Mutating a minibinder against a ThuA-like protein

The starting design is an 82-residue helical minibinder, and its target is a ThuA-like domain-containing protein from Gammaproteobacteria.

Target: MRSNLILTGGINHDFVDTAHAIADVLADAQFRSTVIDDLSEGFELLASTKFDLITLFALRWRMLDDDKYIPDRARWAYEISERDRHTLAKHVANGGGLLGLHTAAICFDTWPEWPELLGAAWVWRQTFHPPPAELLVRVVGDHALTRGLKDFLVVDELYHNLWSSPTSIPLLFADSAEDGSKQQIAFASATSTGRVVYNALGHDRDSVTTEGHARFLQRAANWCTLT

Starting binder: MSTDDVPKEDLIRFVDEAMDALEAAGPKLSAEQFRAAAEAVKEALEEQSPEAREQLTRVLRQGISPILVLNWLYNEALAAKQ

Co-folded model of the target and the binder:
Amino acid sequence: MRSNLILTGGINHDFVDTAHAIADVLADAQFRSTVIDDLSEGFELLASTKFDLITLFALRWRMLDDDKYIPDRARWAYEISERDRHTLAKHVANGGGLLGLHTAAICFDTWPEWPELLGAAWVWRQTFHPPPAELLVRVVGDHALTRGLKDFLVVDELYHNLWSSPTSIPLLFADSAEDGSKQQIAFASATSTGRVVYNALGHDRDSVTTEGHARFLQRAANWCTLT
Amino acid sequence: MSTDDVPKEDLIRFVDEAMDALEAAGPKLSAEQFRAAAEAVKEALEEQSPEAREQLTRVLRQGISPILVLNWLYNEALAAKQ
Repeated sequence: MRSNLILTGGINHDFVDTAHAIADVLADAQFRSTVIDDLSEGFELLASTKFDLITLFALRWRMLDDDKYIPDRARWAYEISERDRHTLAKHVANGGGLLGLHTAAICFDTWPEWPELLGAAWVWRQTFHPPPAELLVRVVGDHALTRGLKDFLVVDELYHNLWSSPTSIPLLFADSAEDGSKQQIAFASATSTGRVVYNALGHDRDSVTTEGHARFLQRAANWCTLT
Repeated sequence: MSTDDVPKEDLIRFVDEAMDALEAAGPKLSAEQFRAAAEAVKEALEEQSPEAREQLTRVLRQGISPILVLNWLYNEALAAKQ
């Protein structure tokens, strides 16, 4: 079994419930997951224990962009320390896998290198999403991760106007009901040593347990941990 | 870790070039907010902020995409207003 650390927590989502659904989906692909909803504790564990995969499924930033977040800042505002940035980056540099899900692209607003490590970014004042809706998710390309996967339907939030690293390889997309535009959903990137997948889907348990989406998550986790 | 100091004027030019790249890229939905953030960071550099200088020097040397630089500067400007 390969080891997976799921780092979760934040607002506006049932993070812990959905994180356990992700753990169950990945158990069918021979992963043993540890779910931690305290990022500082999770990074402490990562610093002292080797994991094959880190799954970031969290929404943690300073929450300064809108006054509506003021009531939640005391509990959920987060600034990743320099030490914890190094711990996460070192995991990938040493050949560890990284799977970032959904709100992971919003995390760590104090860390300008985070989007390049992840391969994707939420661009403030440009990236947005409509309410959850049924999406026809289309599988892109002849990539080892996606080979043989089929298009699937899922109810989720379609992120619009994400930034993606120019060296990443698109894996999933959908056409926007807002304006007909093609919106990229998931990307793969690799350094000389580590493999990273960002997937913008993952709003809730129903999304991550939808058969096509669950299959994609399993393939992404396997690809991130290939040696 | 050793880094050489980058002159303040070069850091200011870097911020201006990132803003120019954003404005050239098309729709301007975030341009006004990013312009305000860019001016706030340049003001901090004029006031000799060692934090702004150190962080921007690191970002400059990493070759981070201009849109990501502005995304980060936007959040730093919000923090400075707290």

The binder rests mainly on its fourth helix. Its Leu68 and Trp72 cover the target surface from Thr110 to Glu116, its Asn71 hydrogen-bonds to the backbone of target Trp122 and Trp124, and its Glu76 pairs with target Arg62. All structures and binding effects here are computed and would need experimental confirmation.

Each variant mutates the template, the best binder so far. Residues belong to the binder unless marked as the target's.

1. Q: Is p.Glu23Asp + p.Ala79Glu predicted to help or harm binding? A: Help. Asp23 forms a salt bridge with target Arg125, where Glu23 had no stable contact. Glu79 lies against target Arg62 and Leu64, which alanine only grazed. Both place acids beside arginines, so either could contribute. This variant becomes the template.

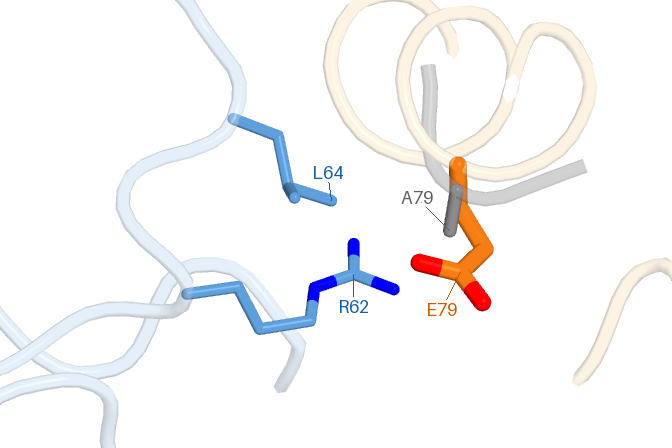
p.Ala79Glu beside target Arg62 and Leu64, with old side chains gray, new ones orange and target residues blue. The close-ups each come from a single predicted structure, whose polar contacts are dashed; the text counts only contacts that most of the models share.

2. Q: Does p.Phe34Leu + p.Leu68Val outperform the template in predicted binding? A: No, it underperforms. Residue 34 still meets target Gln126. Valine keeps leucine's contacts with target Pro115 and Trp163 but loses target Glu116, so it may be too short.

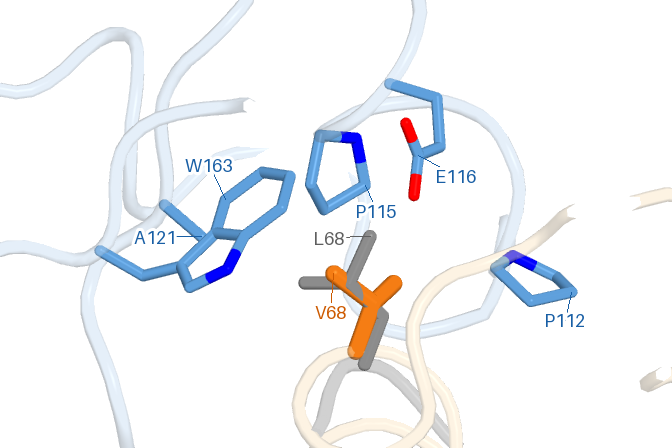
p.Leu68Val near target Pro115, Glu116 and Trp163.

3. Q: Should p.Leu29Gln + p.Leu68Ala bring stronger binding? A: No, predicted binding weakens. Gln29 only brushes the target, where Leu29 had no lasting contact. Ala68 retains target Pro115 but gives up target Glu116 and Trp163, probably leaving that patch underfilled.

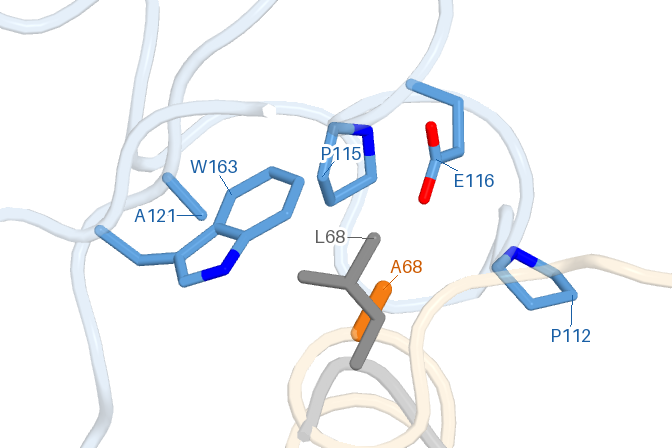
p.Leu68Ala near target Pro115, Glu116 and Trp163.

4. Q: What is the predicted effect of p.Leu29Trp + p.Leu68Arg + p.Glu76Ile? A: It harms binding greatly. No reliable pose emerges, so new contacts cannot be read. Plausible costs are a charge in Leu68's largely nonpolar site and removal of the acid that pairs with target Arg62.

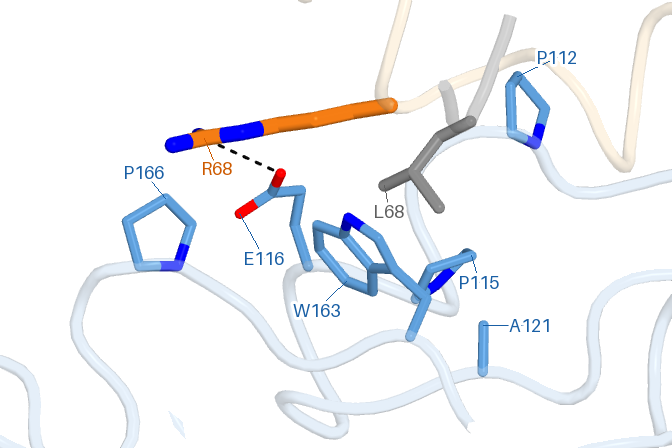
p.Leu68Arg with target Pro115, Glu116 and Trp163.

5. Q: Is p.Asn75Leu + p.Glu76Tyr + p.Glu79Phe expected to beat the template? A: No, it falls far behind. Leu75 adds contact with target Trp124 but loses the backbone hydrogen bond to target Arg62. Tyr76 forfeits the salt bridge to that arginine, while Phe79 keeps Glu79's neighbours. Nonpolar bulk seems a poor substitute for polar partners here.

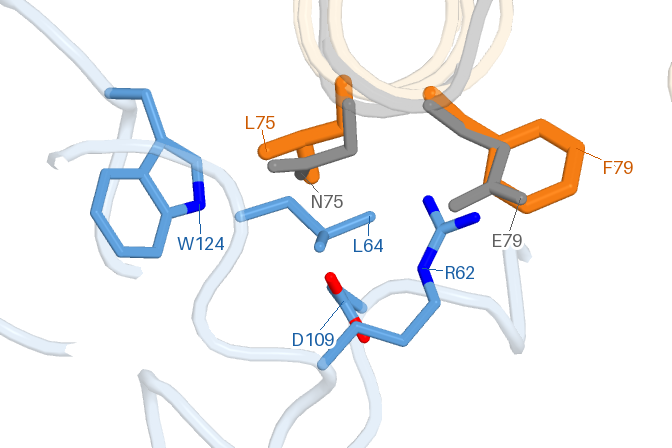
p.Asn75Leu + p.Glu79Phe among target Arg62, Leu64, Asp109 and Trp124.

6. Q: Does p.Met19Lys + p.Phe34Leu + p.Ile67Ser strengthen modelled binding? A: No, it weakens sharply, with no dependable pose. In the template, Met19 touches target Arg125 and Ile67 touches target Trp163. Lysine may repel the arginine, and serine offers the tryptophan little nonpolar surface.

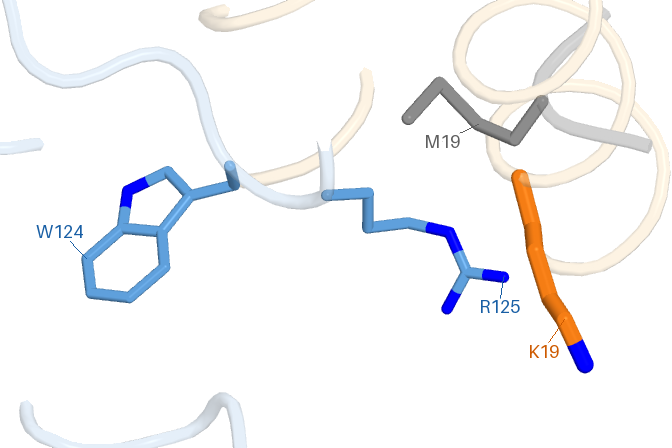
p.Met19Lys beside target Trp124 and Arg125.

7. Q: Would p.Leu29Phe + p.Leu68Tyr help or harm? A: It is predicted to harm badly. Yet Phe29 gains target Val123, Gln126, Asn161 and Trp163, and Tyr68 adds target Ala121 to leucine's partners. Meanwhile Met19 and Asp23 lose target Arg125. The rings may gain their contacts by displacing more useful ones.

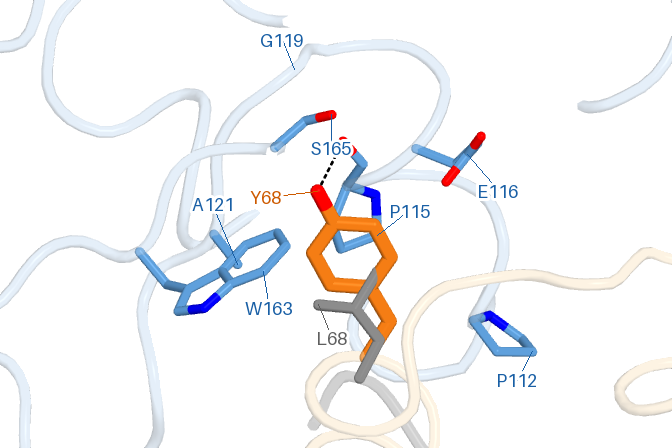
p.Leu68Tyr among target Pro115, Glu116, Ala121 and Trp163.

8. Q: Does p.Met19Glu + p.Pro27Ser + p.Asn71Arg outperform the template? A: No, it is computed to bind far worse, and its placement is uncertain. Asn71's compact amide bonds to the backbone of target Trp122 and Trp124, a geometry that long arginine is unlikely to reproduce. The other mutations may also contribute.

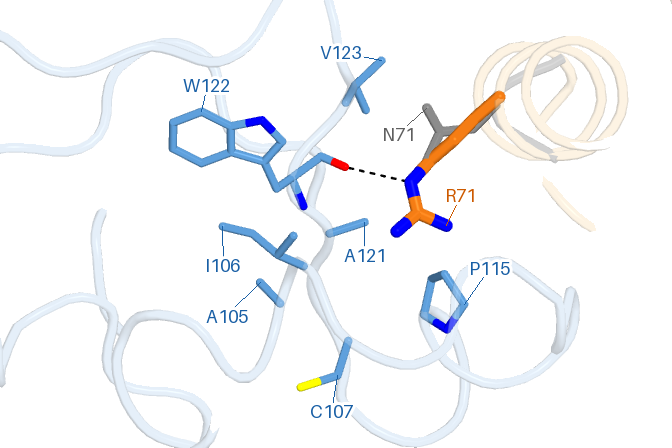
p.Asn71Arg near target Ala121, Trp122 and Val123.

9. Q: Does stronger predicted binding follow from p.Phe34Leu + p.Glu76Lys? A: No, it is much weaker. Residue 34 loses target Gln126, and Lys76 finds no steady partner. Trp72 also loses target Thr110. Replacing an acid with a base beside target Arg62 probably turns attraction into repulsion.

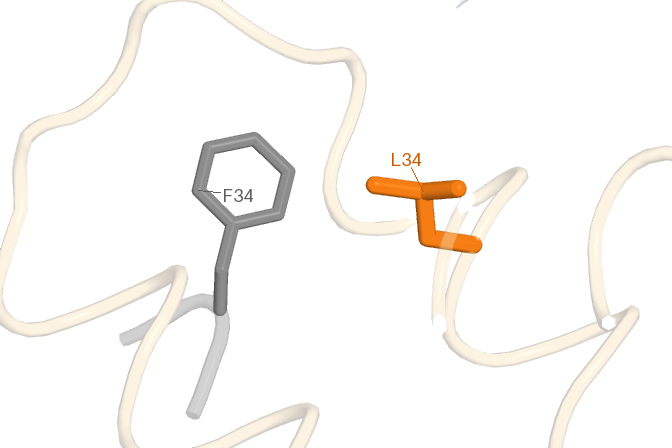
p.Phe34Leu, with the old binder laid onto the new pose and no target residue close enough to draw.

10. Q: Is p.Trp72Ala + p.Glu76Asp expected to help or harm? A: Harm, severely, leaving no trustworthy pose. Alanine removes the broad ring covering target Thr110 and Pro112. Aspartate keeps the charge but may fall short of target Arg62. Their effects cannot be separated.

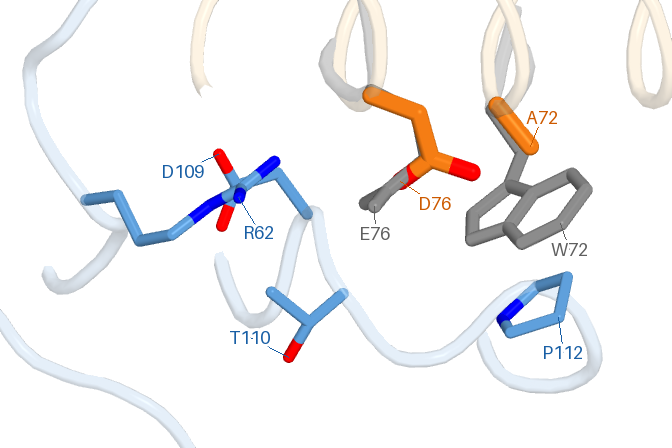
p.Trp72Ala + p.Glu76Asp near target Arg62, Thr110 and Pro112.

11. Q: Does p.Gln33Met + p.Ile64Lys + p.Asn75Gly outperform the template in prediction? A: Yes, by a wide margin. Met33 reaches target Val123 and Asn161, where glutamine had no stable contact. Lys64 gives up isoleucine's hold on target Pro112 and Glu113. Gly75 loses target Asp109 but keeps the backbone bond to target Arg62. Asp23 and Lys28 gain hydrogen bonds to target Gln126. Methionine's flexible, nonpolar chain and the room left by glycine may allow a closer fit, though neither is tested alone. This becomes the template.

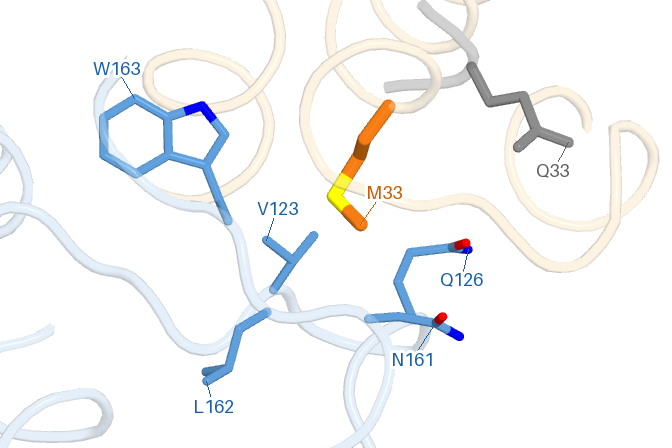
p.Gln33Met near target Val123, Asn161 and Trp163, with the old binder laid onto the new pose.

12. Q: Should p.Met19Leu + p.Trp72Tyr + p.Glu79Ala tighten binding? A: No, predicted binding drops steeply, and the binder shifts. Leu19 loses target Trp124 and Arg125, Tyr72 keeps target Pro112 but not Thr110, and Ala79 loses the template's salt bridge to target Arg62. Each replacement seems to lack the original's reach.

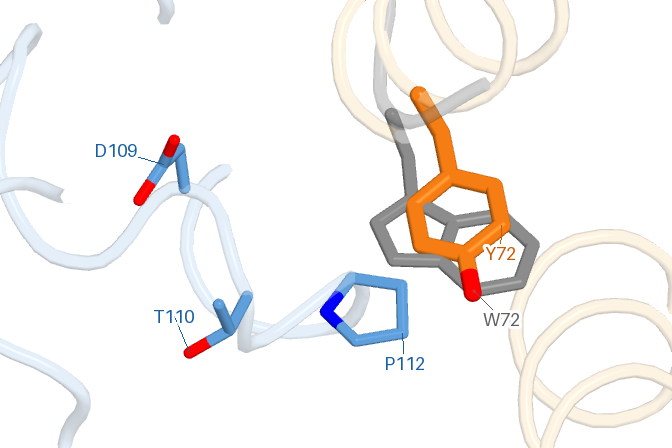
p.Trp72Tyr beside target Asp109, Thr110 and Pro112.

13. Q: Does p.Leu29Thr + p.Ser65Ala help or harm modelled binding? A: It helps. Leu29 only skimmed target Asn161, Lys182 and Gln183, and Ser65 skimmed target Trp163. Neither replacement makes a steady contact, so the contacts do not explain the gain. This becomes the template.

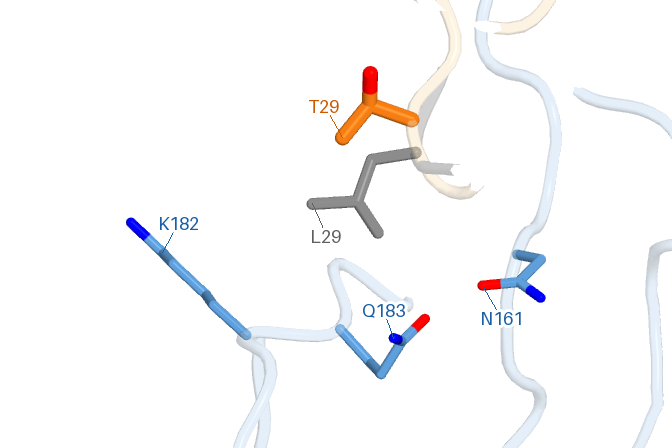
p.Leu29Thr near target Asn161, Lys182 and Gln183.

14. Q: Is p.Leu22Phe + p.Lys64Leu + p.Asn71Ser predicted to outdo the template? A: No, it does far worse, with no credible pose. Serine is probably too short to bridge the backbone of target Trp122 and Trp124, although phenylalanine might also crowd Leu22's partner, target Gln126.

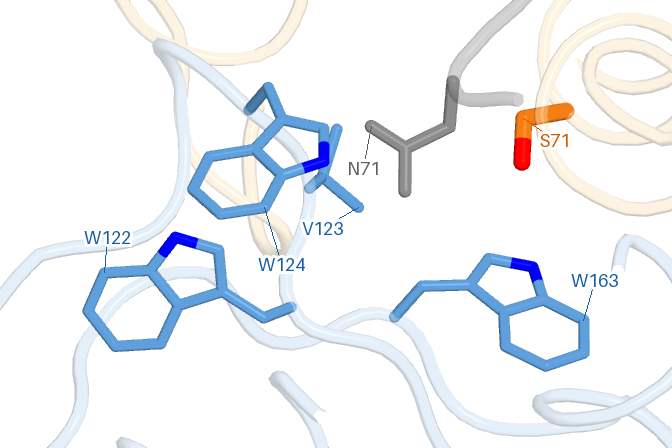
p.Asn71Ser near target Trp122, Val123 and Trp124, with the variant laid onto the earlier design's pose.

15. Q: Does p.Pro27Thr + p.Asn71Tyr bring stronger computed binding? A: No, far weaker, and the pose is unresolved. Pro27 has only glancing target contacts, though it may shape its loop. Tyrosine's ring is unlikely to fit where Asn71's amide meets the target backbone.

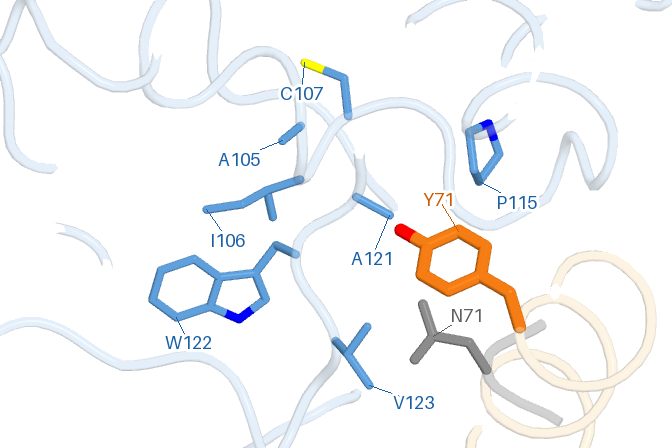
p.Asn71Tyr near target Ala121, Trp122 and Val123.

16. Q: What does p.Leu22Glu + p.Ile67Leu do to predicted binding? A: It harms it considerably. Leu67 preserves the contact with target Val123, but Glu22 loses target Gln126. The binder shifts, parting Met19 from target Trp124 and Asp23 from target Arg125. A charge at position 22 may unseat the first helix.

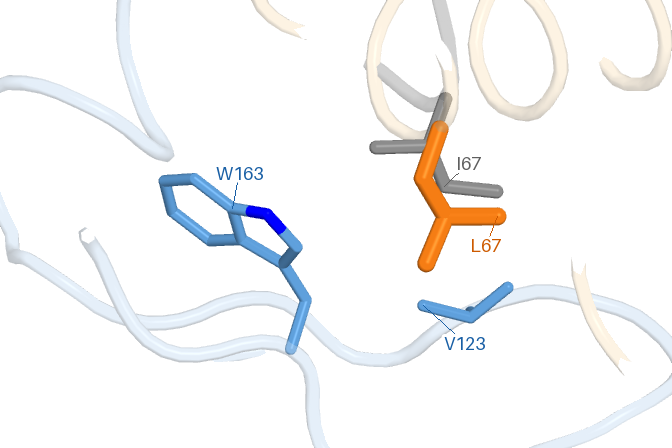
p.Ile67Leu beside target Val123 and Trp163.

17. Q: Should p.Leu22Tyr + p.Leu68Ala + p.Gln82Val outperform the template? A: No, it is predicted to underperform. Tyr22 keeps target Gln126 and adds target Val123, but Ala68 again loses target Glu116 and Trp163, and Val82 retains only a slight touch on target Leu64. The lost packing probably outweighs the gain.

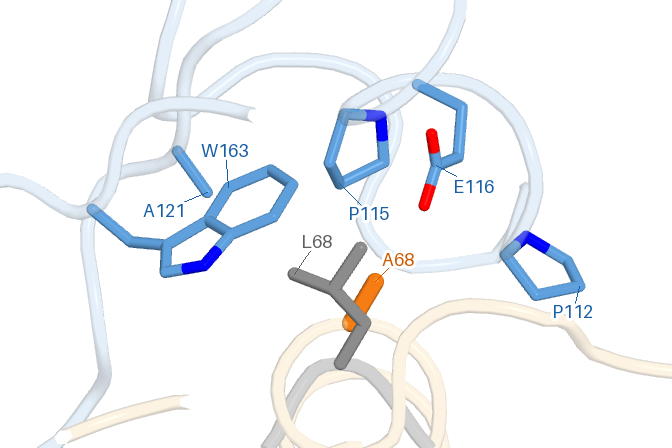
p.Leu68Ala with target Pro115, Glu116 and Trp163.

The best design is variant 13, carrying p.Glu23Asp + p.Leu29Thr + p.Gln33Met + p.Ile64Lys + p.Ser65Ala + p.Asn75Gly + p.Ala79Glu. It is predicted to bind far better than the start, with a confidently modelled interface.

Final binder: MSTDDVPKEDLIRFVDEAMDALDAAGPKTSAEMFRAAAEAVKEALEEQSPEAREQLTRVLRQGKAPILVLNWLYGEALEAKQ

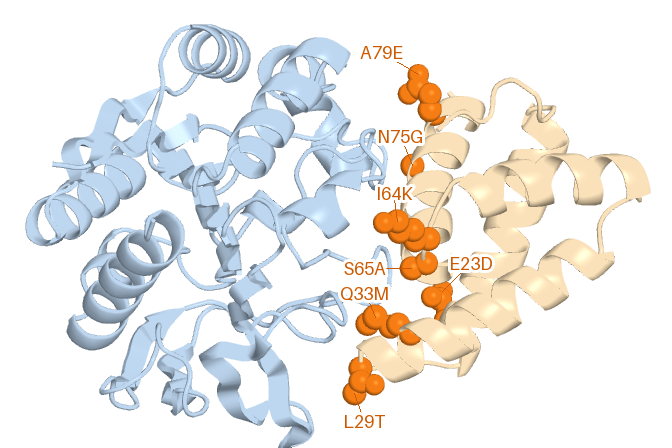
The final complex, with the target pale blue, the binder pale orange and side chains that differ from the start as orange spheres.

What does this target want? Every variant combines mutations, so preferences at single positions are inferences. On the fourth helix, the predictions favor a medium aliphatic side chain, Leu68, against target Pro115, Glu116 and Trp163; a small amide, Asn71, for the backbone of target Trp122 and Trp124; and a broad ring, Trp72, over target Thr110 and Pro112. Gly75 suffices for the backbone bond to target Arg62.

The predictions also favor acids facing the target's arginines: Glu76 and Glu79 at target Arg62, and Asp20 and Asp23 at target Arg125. Nonpolar Met19, Leu22, Met33 and Ile67 complete the fit along target Val123 to Gln126 and target Asn161 and Trp163.

They disfavor shrinking, enlarging or charging Leu68, replacing Asn71, Trp72 or Glu76, charging positions 19 or 22, and putting rings at position 29. Added contacts offer little when they cost these anchors.